Student: How does a small binder grip a surface crowded with aspartates and glutamates, whose charges are costly to bury without partners? The target is a barstar (barnase inhibitor) domain-containing protein from Dermacoccaceae, and the design is a 66-residue minibinder.

Target: MSSLTVTLARKESAVLRSQRSVREIAAVGERAGWTVVGLALEAPTDKAAFLDKCADAFDLPDWFGHNWDALADCIDDIQHEPGTLVVFDGAHHLAEHDLEVVRQIFTERVDLGPQPFVVVATSGAAGRDTDKP

Starting binder: SAYYRYLNYPAPEFADSPEEEDRIYRERLALLREGLEEARGDGELYRRILRKYRRNLRRYRRFLAA

This is the structural model for those sequences.
Amino acid sequence: MSSLTVTLARKESAVLRSQRSVREIAAVGERAGWTVVGLALEAPTDKAAFLDKCADAFDLPDWFGHNWDALADCIDDIQHEPGTLVVFDGAHHLAEHDLEVVRQIFTERVDLGPQPFVVVATSGAAGRDTDKP
Amino acid sequence: SAYYRYLNYPAPEFADSPEEEDRIYRERLALLREGLEEARGDGELYRRILRKYRRNLRRYRRFLAA
Repeated sequence: MSSLTVTLARKESAVLRSQRSVREIAAVGERAGWTVVGLALEAPTDKAAFLDKCADAFDLPDWFGHNWDALADCIDDIQHEPGTLVVFDGAHHLAEHDLEVVRQIFTERVDLGPQPFVVVATSGAAGRDTDKP
Repeated sequence: SAYYRYLNYPAPEFADSPEEEDRIYRERLALLREGLEEARGDGELYRRILRKYRRNLRRYRRFLAA
């Protein structure tokens, strides 16, 4: 049983990494009844382009100010039952500085939000493997 | 309301100096504290403001430690 399956079953929040495909991760979230958000970067992506992708992926309002602070405020307000699963593919396409900010925003939501929120980073990611107990 | 003034307040990421960044954090936190007071009796709004207060406070503490 993967740590993703356990995390979703327990309605916990986490930032995780996986070598499984976007499709496999999304299917786990769908089977658990979670809202699945796909955030896929297929080429080098700057701040403005990433914020545009977030606006589409999270269905952010038209008045969304395209800056990091505004993104963090919007992410704070996401409330789906039983939770939100973000499948973040291609994180290495961001410059290191931008990726650090994105990780801070997701970690803040994970640590501080009362609603379950899980981010799974796929492909090109290094670190903790969620495919094992 | 103080919460809506917070939503329109300049973001720390655009500060031109550490002194301006500190002032922005302090004012944003003050607006959020005032917003919490104004939201007594509206539990949903109160919890929303509390989340933003906690995030901004964590960021300010990180700024002070840098």

Tutor: Each trial compares a variant with the parent sequence, meaning the best design so far. All structures and binding outcomes here are computed predictions, and none has been measured.

Student: Is E to W at position 13 predicted to bind better, worse or the same?

Tutor: Far worse. In the binder's loop, E13 forms a salt bridge with target K47 and hydrogen bonds to the backbone of target W68 and D69. The variant cannot be placed reliably, perhaps because nothing replaces that carboxylate.

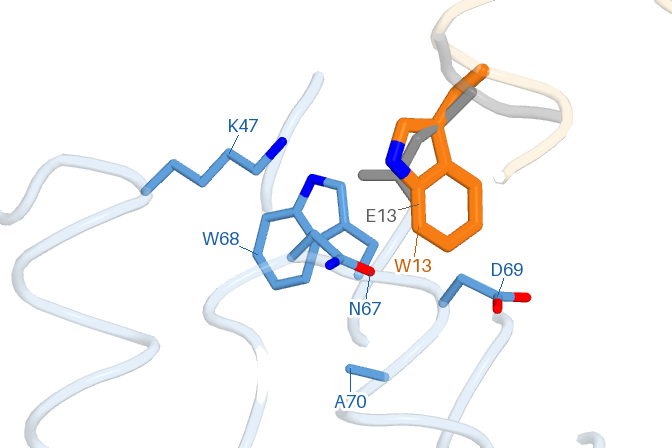
E to W at position 13, overlaid on the parent's pose, with the old side chain gray, the new one orange and target K47, W68 and D69 blue. Dashes in these pictures mark polar contacts in a single prediction; a bond that most other predictions lack is treated as absent in the text.

Student: Sort R to K at position 58: stronger, weaker or no change?

Tutor: Weaker, as modelled. On binder helix 3, lysine keeps the salt bridge to target D111 but loses arginine's packing against D111 and L112. Charge alone seems insufficient.

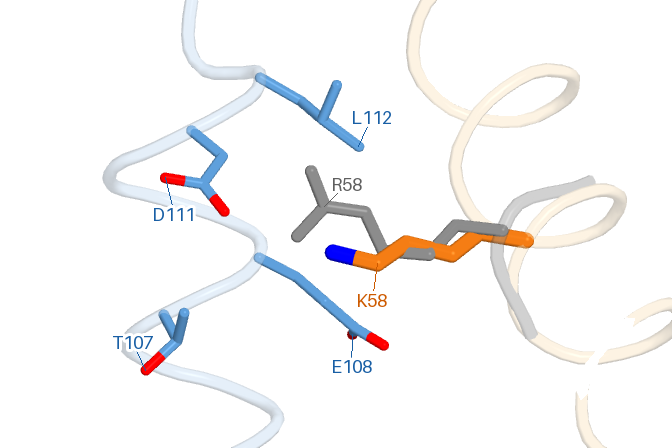
R to K at position 58, beside target D111 and L112.

Student: Do A to S at position 11 and E to W at position 13 together leave binding intact?

Tutor: No, predicted binding suffers badly. Binder A11 rests against target D69 in the parent sequence, but the variant has no trustworthy pose. Tryptophan alone does similar damage, so serine's effect is unclear.

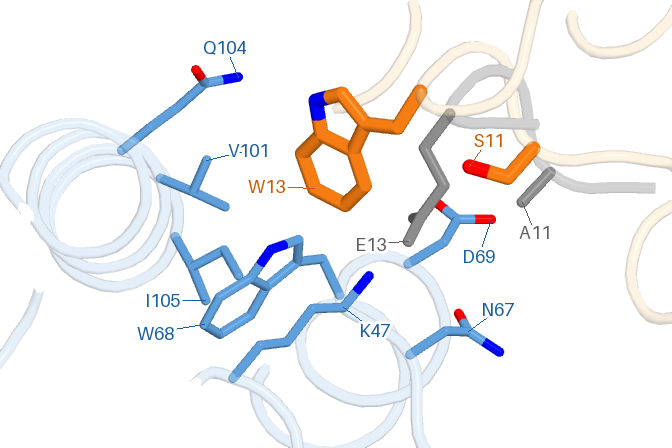
A to S at position 11 and E to W at position 13, near target K47, W68 and D69.

Student: Is R to Y at position 51 worse than the parent sequence?

Tutor: No, it is computed to be about equivalent, and is not kept. This helix 3 residue still touches target P114 but gives up its bonds to D76 and D77. A new salt bridge from binder K52 to target D73 may compensate.

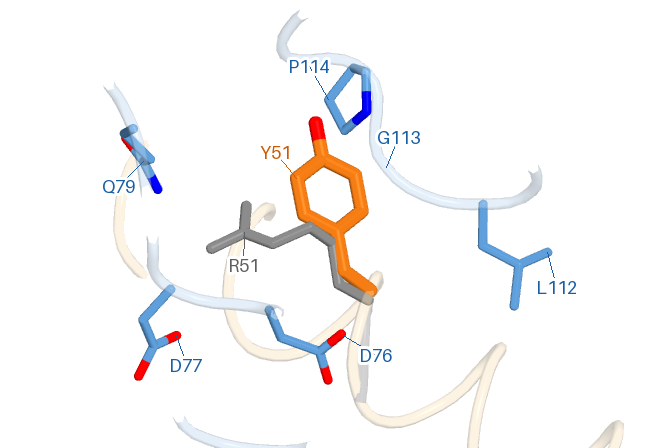
R to Y at position 51, with target D76, D77 and P114.

Student: Is E to V at position 13 better, worse or the same?

Tutor: Far worse in the prediction, with no dependable pose. Valine cannot pair with target K47 either, which again suggests that the loop needs an acid.

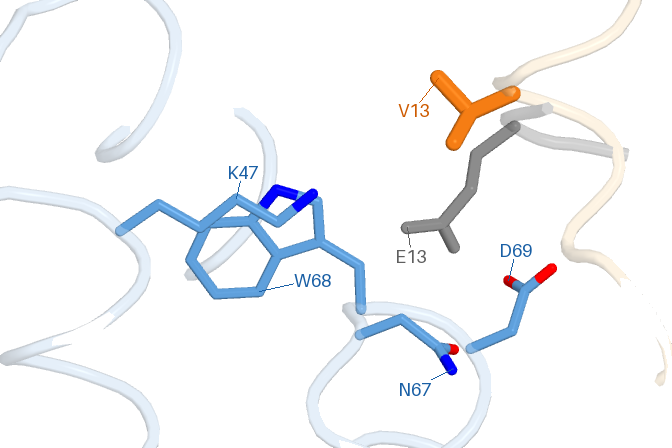
E to V at position 13, near target K47, W68 and D69.

Student: Where do R to E at position 55 and R to V at position 62 fall together: stronger, weaker or unchanged?

Tutor: Much weaker, by prediction. On binder helix 3, R55 pairs with target D69, D73 and D76, while R62 hydrogen bonds to target Q104. Glutamate would plausibly repel those acids, but the variant's placement is uncertain and neither mutation is isolated.

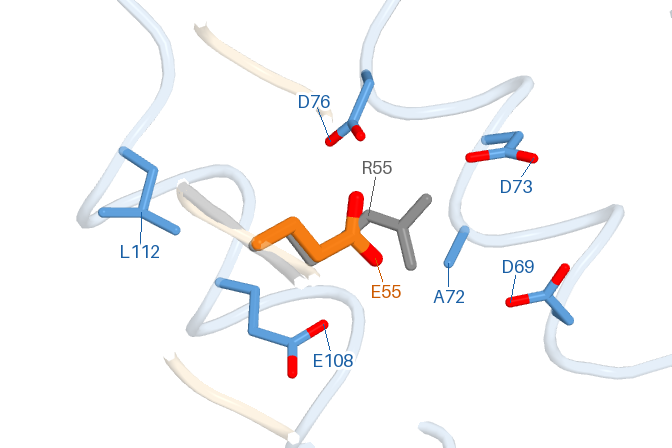
R to E at position 55, overlaid on the parent's pose among target D69, D73 and D76.

Student: Does R to H at position 62 leave binding intact?

Tutor: Yes, predicted binding is essentially untouched. The hydrogen bond to target Q104 disappears and histidine finds no lasting partner, so that bond looks dispensable. The parent sequence stays.

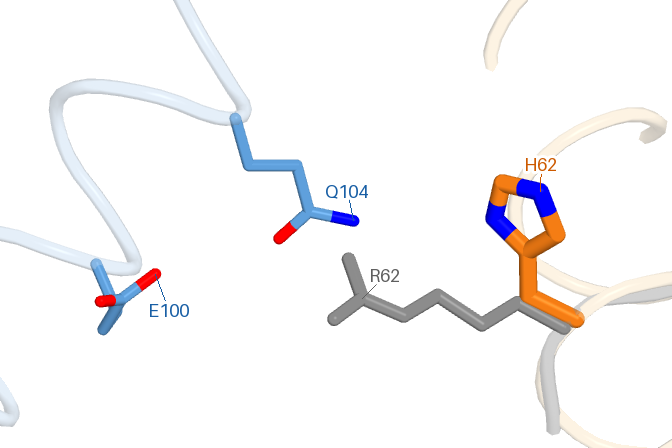
R to H at position 62, near target E100 and Q104.

Student: Is P to V at position 12 with F to D at position 14 worse?

Tutor: No, it is predicted to be better, and both mutations carry forward. Binder P12 only grazes target D69, whereas V12 hydrogen bonds to it through the backbone, presumably using the NH that proline lacks. Binder D14 loses phenylalanine's packing against target N67, and binder R59 replaces R55 in pairing with D69. Neither mutation can take sole credit.

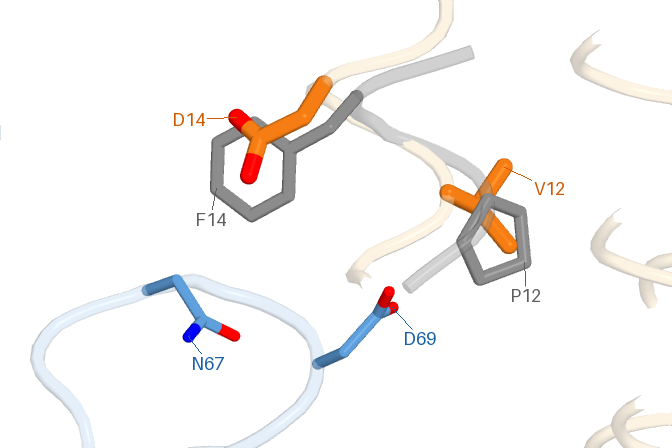
P to V at position 12 and F to D at position 14, beside target N67 and D69.

Student: On this parent sequence, is E to W at position 13 better, worse or the same?

Tutor: Better, as modelled, and it is kept. Binder E13 sits close to the like charge of target D69, whereas W13 packs against target W68, D69, V101 and I105. Binder D14 takes over the salt bridge to target K47. That handover probably explains the reversal, freeing position 13 to reach a hydrophobic patch.

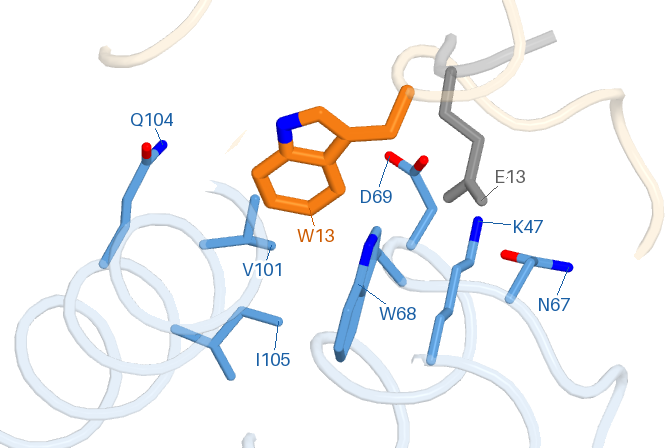
E to W at position 13, with target K47, W68, V101 and I105.

Student: Sort R to K at position 55: stronger, weaker or no change?

Tutor: Weaker, by computation. Lysine keeps the salt bridge to target D73 and adds one to D76, but loses contact with target A72, while binder R51 loses its own bridge to D76. Arginine's longer, broader side chain may fit better.

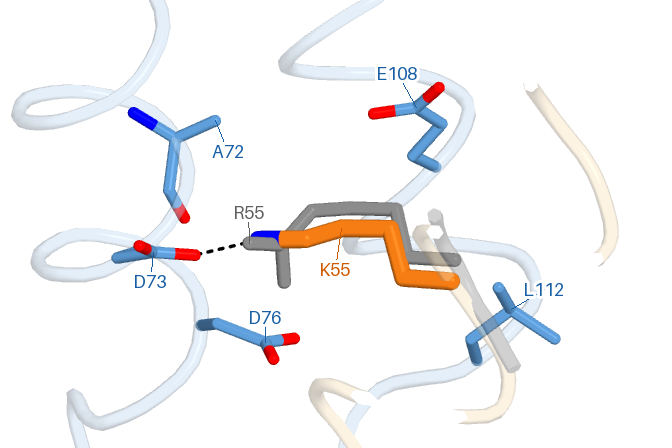
R to K at position 55, among target A72, D73 and D76.

Student: Does R to Y at position 48 leave binding intact?

Tutor: No, it severely impairs predicted binding. From helix 3, tyrosine still touches target D77, but a neutral hydrogen bond replaces the salt bridge, suggesting that charge matters here.

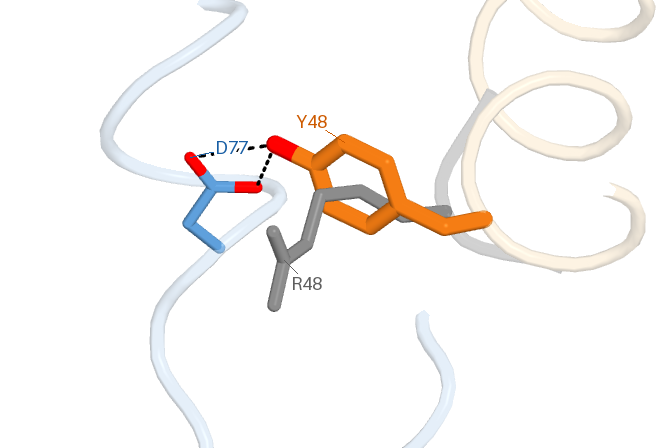
R to Y at position 48, beside target D77.

Student: Is R to Y at position 51 worse than the current parent sequence?

Tutor: Yes, now it is predicted to be worse. Tyrosine retains contact with target P114 but forfeits salt bridges to D76 and D77. This time binder K52 loses a bridge, to D76, instead of gaining one, which may explain the difference.

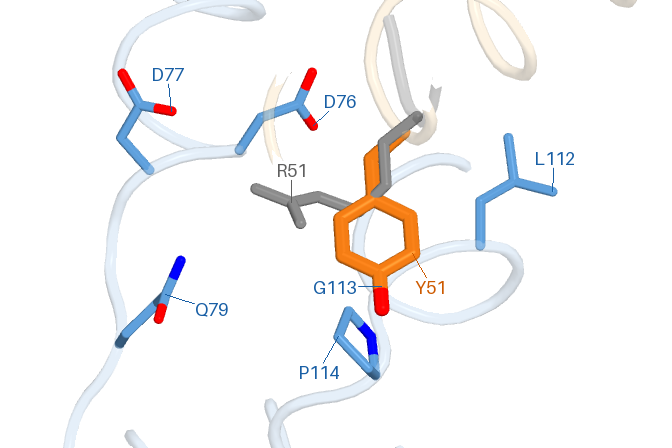
R to Y at position 51, near target D76, D77 and P114.

Student: Is A to S at position 11 alone better, worse or the same?

Tutor: Better in the prediction, and it joins the parent sequence. Serine preserves packing against target N67 and D69 and adds a hydrogen bond to D69. That apparently outweighs binder W13 losing its backbone bond to D69 and its contact with target I105.

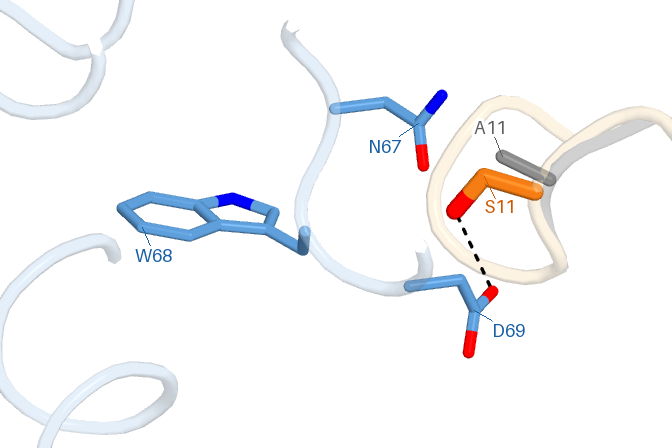
A to S at position 11, beside target N67 and D69.

Student: Is V to N at position 12 stronger, weaker or unchanged?

Tutor: Weaker, as computed. The backbone hydrogen bond to target D69 survives, so the contacts do not explain the loss.

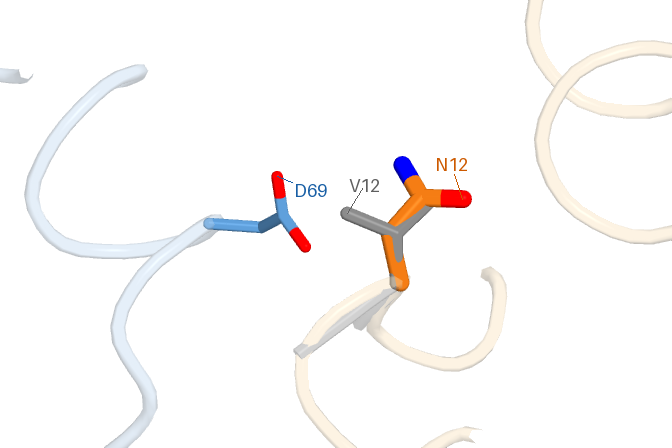
V to N at position 12, with target D69.

Student: Does V to K at position 12 leave binding intact?

Tutor: No, predicted binding falls sharply. Lysine keeps the backbone bond and even adds a salt bridge to target D69, though binder R48 loses packing against target D77. The contacts offer no clear cause. Perhaps valine's branched side chain better supports the loop's shape.

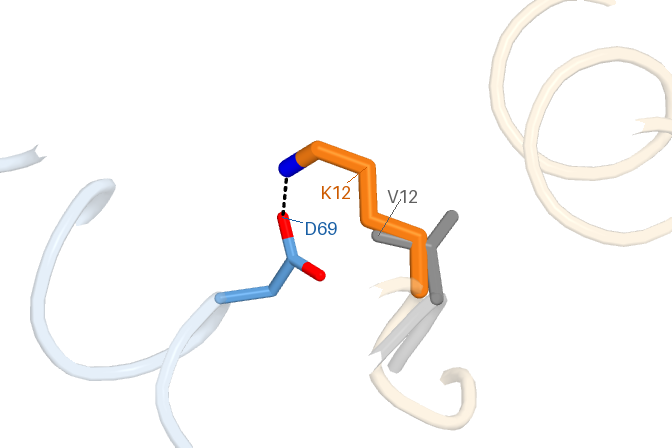
V to K at position 12, with target D69.

Student: Is D to Q at position 14 worse?

Tutor: Yes, it is expected to bind far worse. Neutral glutamine loses the salt bridge to target K47 and finds no stable substitute, supporting the idea that this loop needs an acid.

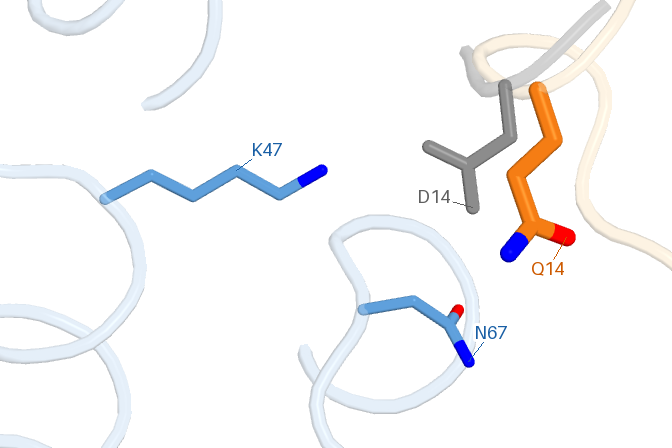
D to Q at position 14, near target K47 and N67.

Student: Is W to H at position 13 with R to K at position 51 better, worse or the same?

Tutor: Far worse, as modelled. The smaller histidine touches target W68 and V101 but no longer Q104. Lysine trades arginine's salt bridges and packing for a hydrogen bond to the backbone of target D76, and binder R58 lets go of target D111. Either mutation, or both, could be responsible.

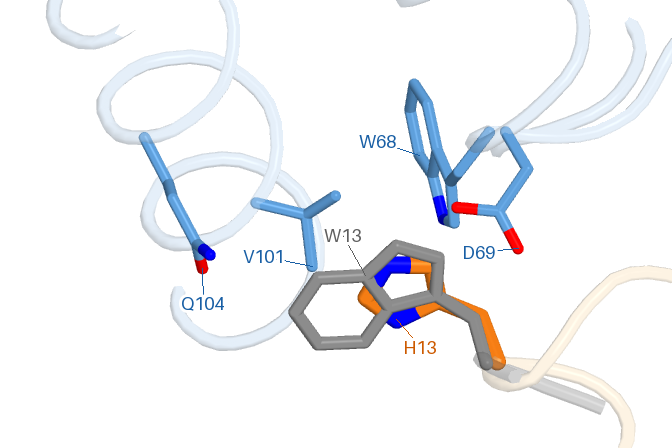
W to H at position 13, with target W68, V101 and Q104.

Student: Sort V to R at position 12 with R to V at position 55: stronger, weaker or no change?

Tutor: Much weaker, by prediction. Binder R12 gains salt bridges to target D69 and E108, but V55 merely rests against target D76, losing the bridge to D73 and packing against A72, E108 and L112. The pose also shifts, and the two effects cannot be separated.

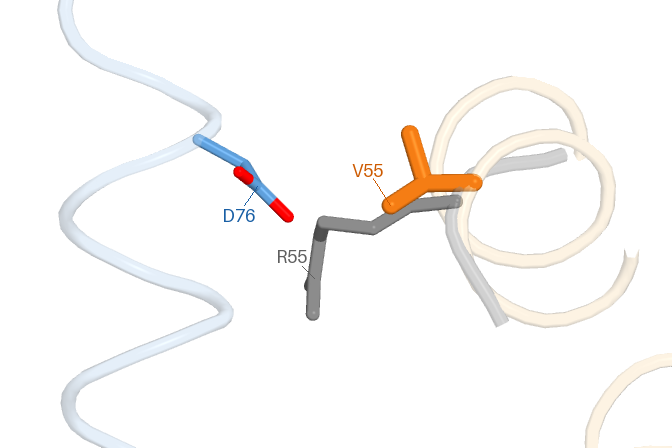
R to V at position 55 near target D76, with the old binder overlaid on the new pose.

Student: Which design is best overall?

Tutor: The one carrying S11, V12, W13 and D14. Its modelled interface is confident, and it is predicted to bind far better than the start.

Final binder: SAYYRYLNYPSVWDADSPEEEDRIYRERLALLREGLEEARGDGELYRRILRKYRRNLRRYRRFLAA

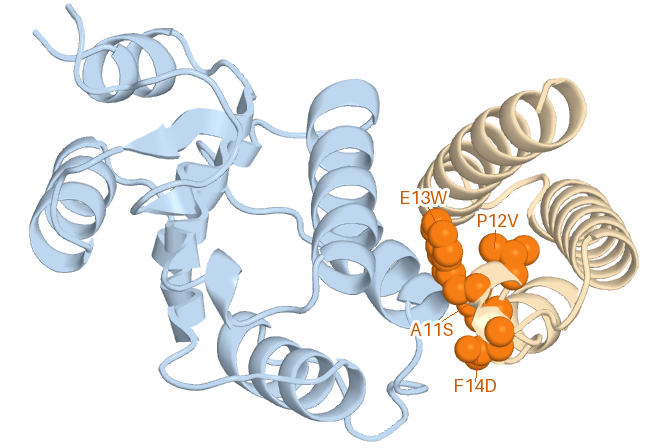
The final complex, with the target pale blue, the binder pale orange and side chains that differ from the start as orange spheres.

Student: What does this target want from a binder?

Tutor: The predictions favor a positively charged helix facing the target's acids, with arginine at binder position 48 for target D77, 51 for D76 and D77, 55 for D73, and 58 for D111. Binder R28, K52 and R59 also form salt bridges, though no trial tests them, and position 62 tolerates histidine in the starting design.

In the binder's loop, they favor a small hydrogen bond donor at 11 and valine at 12, both engaging target D69. Tryptophan at 13 suits target W68 and V101, apparently provided an acid at 14 can pair with target K47. They disfavor leaving K47 unpaired, putting asparagine or lysine at 12, replacing the charge at 48 or 51 with tyrosine, and treating lysine as arginine's equal at 55 or 58.